Engineer: The target is a ferredoxin from Pseudomonadota, and the site mixes exposed aromatic rings with charged side chains. How does a nanobody cover the greasy parts without stranding those charges away from water?

The target sequence is: MKVKCVKLLDARGREVNDSPWLTLERVYPVLGIFVDPDGRRSYQIITNDRDPGFAAMVCPSAECFEIVSTMVPSNWRLKIRENGVMSIAPGAWQEPGFLEAFYDRDPAVYPIFERERDLILSEDP

The starting nanobody is: QVQLVESGGGVVQPGRSLRLSCAASGFGYIIWKMGWYRQAPGKQRELVASISVFEGTTNYADSVKGRFTISRDNSKNTMYLQMNSLKPEDTAVYYCATKAGDLERGEATRHWGQGTQVTVSS

Modelled complex:
């Protein structure tokens, strides 16, 4: 699945001219989908990366995007969380503590993150 | 920068309840963990409760387990601490804290609020 950035929003959902996360007209591979209990959708993507060794994964609102590829990654799994969040992402990333460790820069989780990311990217080049 | 605004502190009698709130705001950040810490006079700051932003996993100090509940409202980027059955030993300054990162620099840092006083006395 791939999406094109067609709109920039701030944290309050207001349209803005610039974003630290996204570039207008840029196509992003979708690594996962989150749906909040109130129905808000967000796409998990790799943001604009200035350091090739750093993977900056963010979850901007789906309202920022137009879908440009509908191919479903083979490693996606649906998880319904106790707080009512629905998540569709690689099953390995949905293990308890994985995302927290990723953002804490724990080197033990990065090979697992990269394996699943690279599978998604290779399936929809 | 991430900005944290705490509210809901006060003076209450033993056995009563308070609800603390922490609103997080900022631009160019991602937040993945939020929590409450407290510091009583002459003591070190201790973790009270924490919540994972993406997974909703909660942790509690043993001294508050069963009495306190941490929760989060994603739509308002606001964290709450419901404090029930308050005891004199819960008297402290309560601090909101987050783990957040500046994605442009790839640095993760912990951010603190100014604190809110909770006093439990007869």
């Amino acid at each position: 699945m791939k999406v094109k950035c067609v709109k920039l929003l701030d944290a309050r959902g207001r349209e803005v001219n610039d974003s630290p996360w996204l570039t207008l007209e840029r196509v992003y591979p979708v690594l996962g989908i989150f749906v909040d209990p109130d129905g808000r959708r967000s796409y998990q993507i790799i943001t604009n990366d200035r350091d090739p060794g750093f993977a900056a994964m963010v979850c901007p609102s789906a309202e920022c995007f137009e879908i440009v590829s509908t191919m479903v990654p083979s490693n996606w799994r649906l998880k319904i969380r106790e707080n009512g969040v629905m998540s569709i992402a690689p099953g390995a990333w949905q293990e308890p503590g994985f995302l927290e460790a990723f953002y804490d820069r724990d080197p033990a989780v990065y090979p697992i993150f990269e394996r699943e990311r690279d599978l998604i990217l290779s399936e929809d080049p | 920068q991430v900005q944290l605004v705490e509210s809901g502190g006060g003076v209450v009698q033993p056995g009563r309840s308070l609800r603390l709130s922490c609103a997080a705001s900022g631009f160019g950040y991602i937040i993945w963990k939020m929590g409450w810490y407290r510091q009583a006079p002459g003591k070190q700051r201790e973790l009270v409760a924490s919540i994972s932003v993406f997974e909703g996993t909660t942790n509690y100090a043993d001294s508050v387990k069963g009495r306190f509940t941490i929760s989060r409202d994603n739509s308002k980027n606001t964290m709450y601490l419901q404090m029930n059955s308050l005891k004199p030993e819960d008297t402290a300054v309560y601090y909101c804290a987050t783990k957040a990162g500046d994605l442009e620099r790839g640095e993760a840092t912990r951010h603190w609020g100014q604190g809110t006083q909770v006093t439990v006395s007869s």

Analyst: We can compare each mutant with the baseline, the best design so far. All structures and binding changes here are computed predictions, not measurements. Numbering runs sequentially along each chain rather than by an antibody scheme.

Engineer: Is the E104L mutant, in CDR3, predicted to be the better binder?

Analyst: No, it is predicted comparable, so the baseline stays. Binder E104 forms a salt bridge with target R50, while leucine only rests against it. That charge pair appears dispensable.

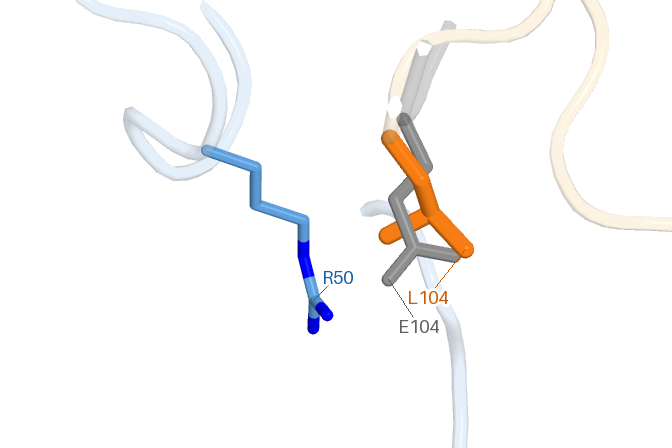
E104L beside target R50, with the old side chain gray, the new one orange and target residues blue. Throughout, dashed lines are the polar contacts of just the one model drawn; the description keeps to bonds found in a majority of the models.

Engineer: Does G56N, in CDR2, sacrifice binding strength?

Analyst: Yes, predicted strength drops. Binder G56 just grazes target N83, and the mutant cannot be placed reliably. Perhaps this turn needs glycine's flexibility or lacks room for a side chain.

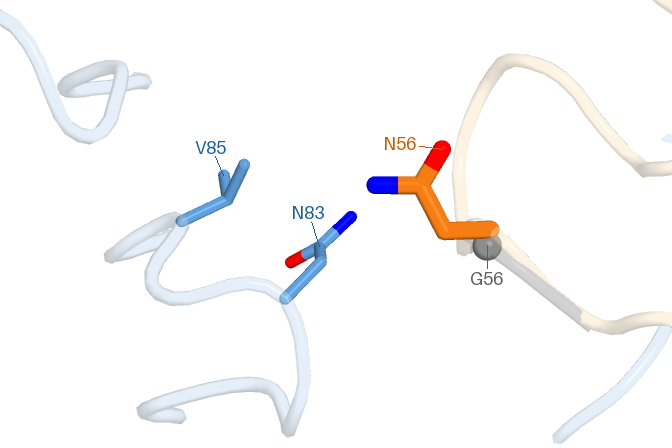
G56N laid onto the baseline pose, near target N83 and V85.

Engineer: If the binder carried I30N and G106W, would its binding get stronger?

Analyst: No, it is expected to weaken instead. In CDR1, I30 lies against target W21, V58 and Y103, while the backbone of G106 in CDR3 hydrogen-bonds to target R105. The mutant's contacts are uncertain. Either polarity in a greasy patch or added bulk could be responsible.

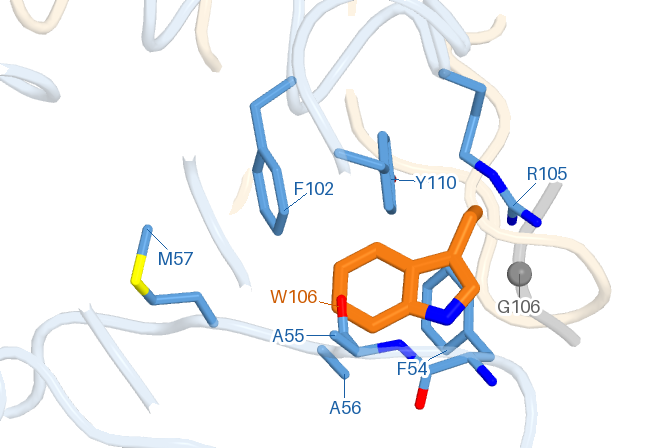
G106W laid onto the baseline pose, with target residues including F54, F102 and R105.

Engineer: Would K99Y, in CDR3, help or hurt the interaction?

Analyst: It is predicted to hurt. Binder K99 makes a salt bridge with target D104, on a helix. No dependable arrangement emerges for the mutant, but tyrosine cannot supply the positive charge, which plausibly explains the loss.

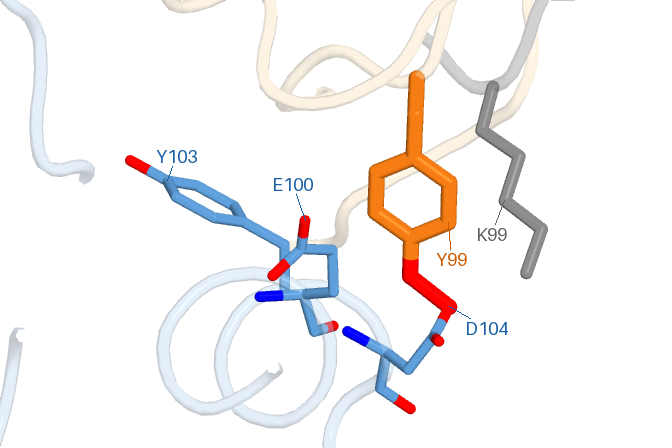
K99Y with target E100, Y103 and D104.

Engineer: Is the mutant with G26T and K99N predicted to bind better?

Analyst: No, it is predicted worse. Binder G26, in CDR1, only brushes target A11, and K99 pairs with target D104. Where their replacements sit is unclear. Losing the lysine's charge fits the previous result, although G26T may contribute.

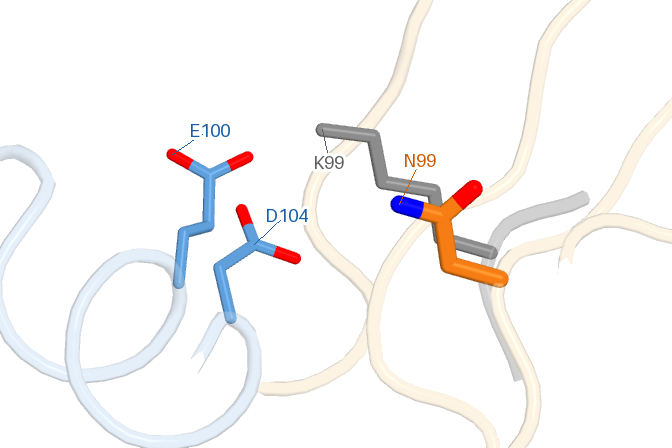
K99N with target E100 and D104.

Engineer: Does combining I30V and G101F sacrifice binding strength?

Analyst: No, predicted strength improves, and this becomes the baseline. Binder V30 keeps target W21 and Y103 but loses V58. In CDR3, G101 has no lasting contact, whereas phenylalanine reaches target F54 and R105.

The binder also shifts. Its E55 gains a salt bridge with target R81 and loses a hydrogen bond to the target G97 backbone, while its W32 trades a hydrogen bond with target D104 for simple contact. The added ring may drive the gain by covering more surface, but neither change is isolated.

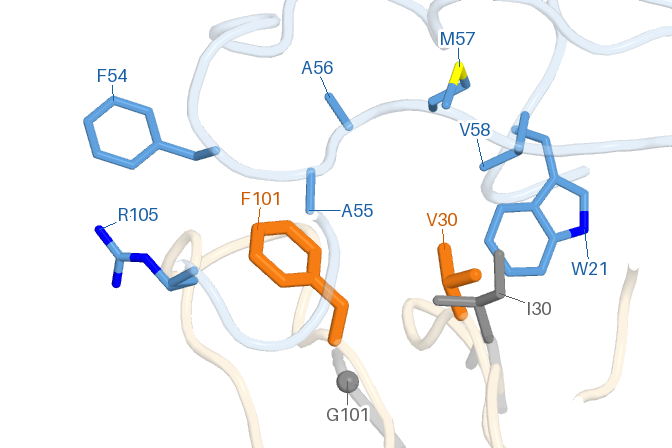
I30V and G101F with target residues including W21, F54, V58 and R105.

Engineer: If this baseline carried W32N and F101Y, would binding get stronger?

Analyst: No, modelled binding stays about the same, and neither change is kept. In CDR1, W32 touches target E100, Y103 and D104. Asparagine keeps Y103 and hydrogen-bonds to D104. Binder Y101 retains target R105 and exchanges target F54 for Y103. The binder repositions, so gains and losses may cancel.

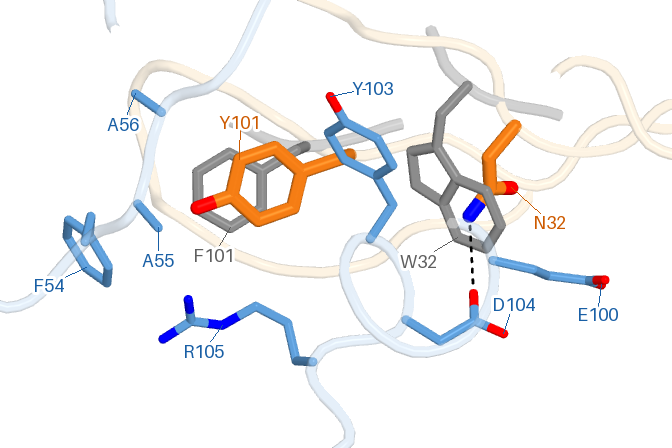
W32N and F101Y with target residues including F54, Y103, D104 and R105.

Engineer: Would F101L help or hurt?

Analyst: Neither, really, in the prediction, so phenylalanine stays. Leucine still meets target F54 and touches target Y103 instead of R105. A sizeable hydrophobic side chain seems sufficient, even without a ring.

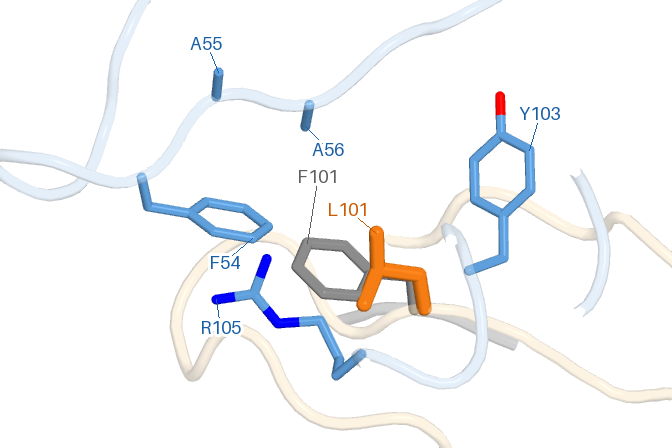
F101L with target residues including F54, Y103 and R105.

Engineer: Is F101Y alone predicted to make a better binder?

Analyst: No, it is predicted far worse. Phenylalanine lies against target F54 and R105, but the tyrosine mutant has no trustworthy placement. Its hydroxyl may be costly to bury in this arrangement. Since tyrosine is tolerated alongside W32N, where the binder shifts, any such penalty depends on context.

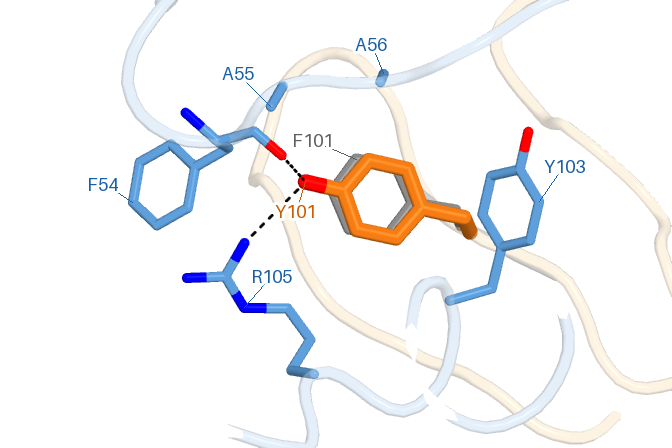
F101Y with target residues including F54, A56 and R105.

Engineer: Does F27W, in CDR1, sacrifice binding strength?

Analyst: No, predicted strength is preserved, and the baseline stands. Tryptophan keeps phenylalanine's contacts with target S19 and P20 and adds D18, while binder L103 loses target R50. The larger ring brings no evident net benefit.

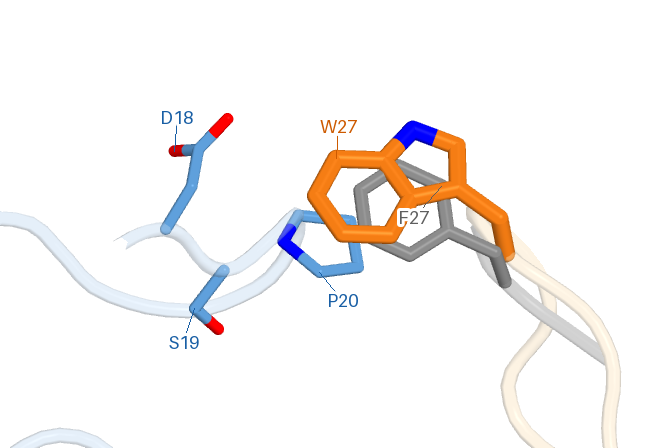
F27W with target D18, S19 and P20.

Engineer: If the binder carried V30T and F101V, would it bind more strongly?

Analyst: No, it is expected to weaken greatly. Binder V30 contacts target W21 and Y103, and F101 contacts target F54 and R105. The mutant's geometry is unresolved. Threonine adds polarity beside aromatic rings and valine shortens the reach from position 101, so either could matter.

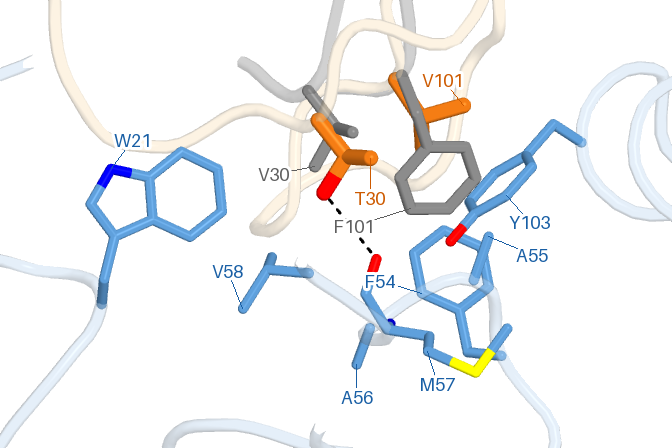
V30T and F101V with target residues including W21, F54 and Y103.

Engineer: Would F54V, in the binder's CDR2, help or hurt?

Analyst: It is predicted to hurt badly. The binder's own F54 nestles against target F34, C59 and Y103. With valine, no reliable fit emerges, and it is probably too short to fill that hydrophobic patch.

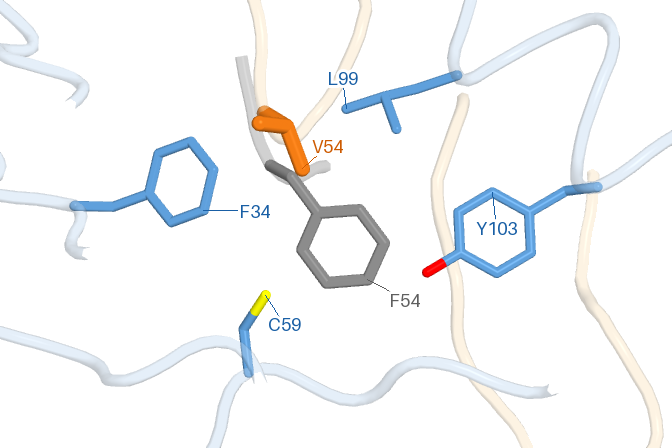
Binder F54V with target F34, C59, L99 and Y103.

Engineer: Is the F54Y mutant predicted to be the better binder?

Analyst: No, it is predicted comparable and is not kept. Tyrosine holds the same contacts with target F34, C59 and Y103, and binder F101 gains target A56. Together with the valine result, this suggests that ring-sized bulk matters here and a hydroxyl is tolerated.

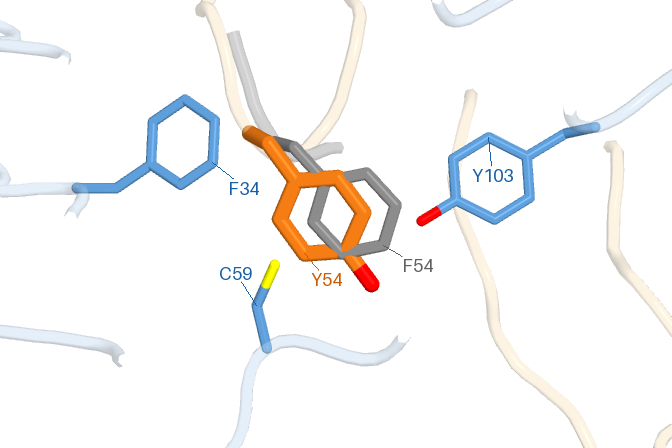
Binder F54Y with target F34, C59 and Y103.

Engineer: Does A108P, in CDR3, sacrifice binding strength?

Analyst: No, computed strength improves, and the change joins the baseline. Alanine only skims target Y103 and R105, whereas proline sits against D104 and R105. Closer contact and perhaps a stiffer loop seem to outweigh two losses: binder E55's backbone hydrogen bond to target N83, and binder L103's contact with target R50.

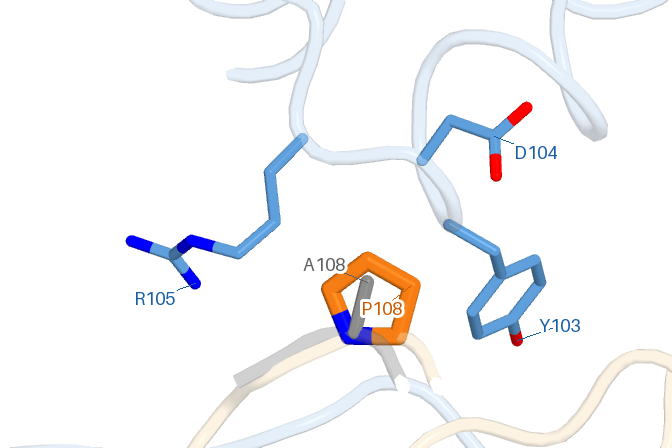
A108P with target Y103, D104 and R105.

Engineer: If the binder carried Y29K and G56I, would binding get stronger?

Analyst: No, it is predicted to weaken sharply. In CDR1, Y29 lightly touches target W21, while binder G56 now makes a backbone hydrogen bond to target N83. The new contacts cannot be assigned. Both mutants replacing G56 fare worse, which points toward the glycine, though Y29K may share the blame.

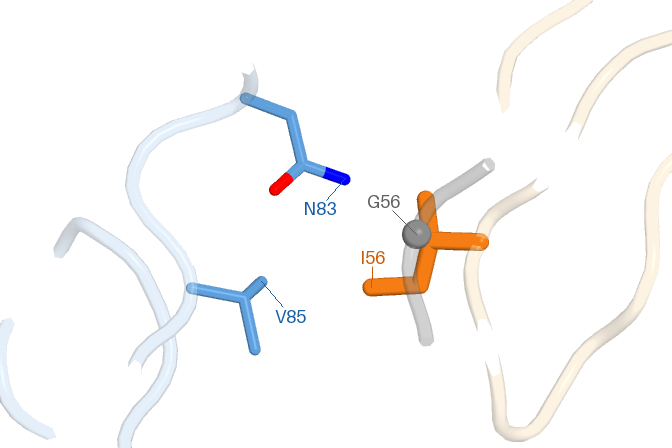
G56I with target N83 and V85.

Engineer: Would L103K, in CDR3, help or hurt?

Analyst: Neither, by the prediction, so leucine stays. Lysine keeps the contact with target W21 and adds P20, presumably through its long carbon chain. Elsewhere, binder W32 regains its hydrogen bond to target D104 while binder P108 loses touch with that residue, so the effects may balance.

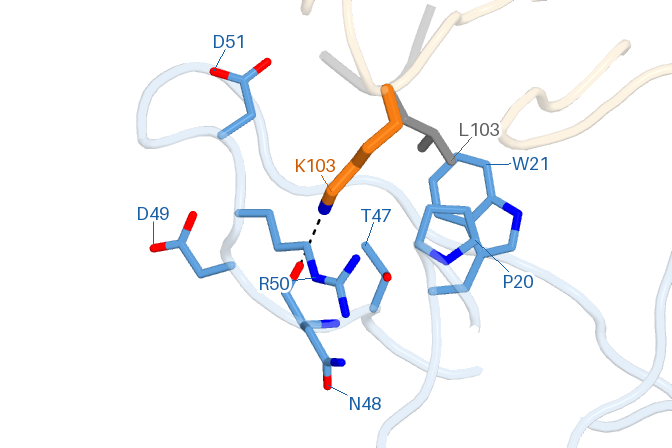
L103K with target residues including P20, W21 and R50.

Engineer: Is the W32Y mutant predicted to be the better binder?

Analyst: Yes, it is predicted far better and becomes the baseline. Tryptophan here contacts target E100 and Y103. Tyrosine keeps both, and also touches and hydrogen-bonds to target D104. It seems to combine aromatic cover with a well-placed donor. The bond alone may not explain the gain, since the comparable mutants containing W32N or L103K also have one.

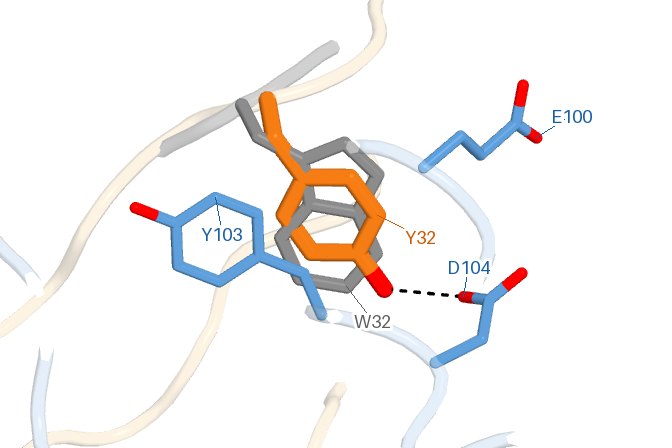
W32Y with target E100, Y103 and D104.

Engineer: Which design comes out best overall?

Analyst: The one carrying I30V, W32Y, G101F and A108P. It is predicted to bind far better than the start, with a confidently modelled interface.

Its sequence is: QVQLVESGGGVVQPGRSLRLSCAASGFGYVIYKMGWYRQAPGKQRELVASISVFEGTTNYADSVKGRFTISRDNSKNTMYLQMNSLKPEDTAVYYCATKAFDLERGEPTRHWGQGTQVTVSS

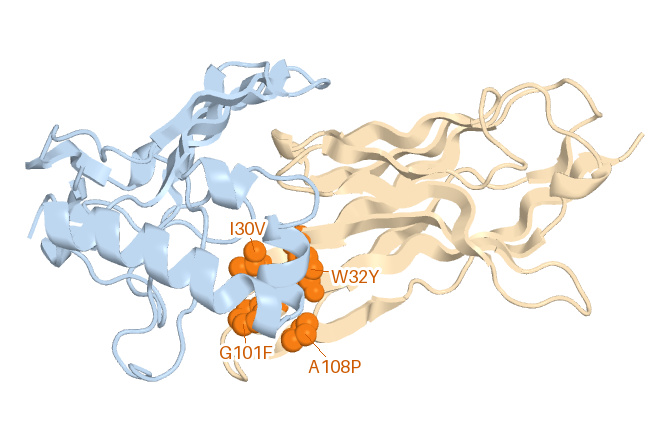
The final complex, with the target pale blue, the binder pale orange and the side chains that differ from the start as orange spheres.

Engineer: What does this target want from a binder?

Analyst: The predictions favor a binder that grips the target's stretch from E100 to R105. Binder K33 and K99 supply positive charge to target E100, with K99 also pairing with D104. Binder Y32 adds a ring and a hydrogen bond, and P108 fits against target D104 and R105.

Around target Y103, they favor hydrophobic cover: valine at binder position 30, phenylalanine or tyrosine at 54, and phenylalanine or leucine at 101. Binder positions 27, 103 and 104 each tolerate the one change tried.

They disfavor removing the charge at binder position 99, shrinking 54 to valine, replacing G56, or introducing tyrosine alone at 101. Polar residues at 30 and valine at 101 also look risky, though that evidence comes only from paired changes.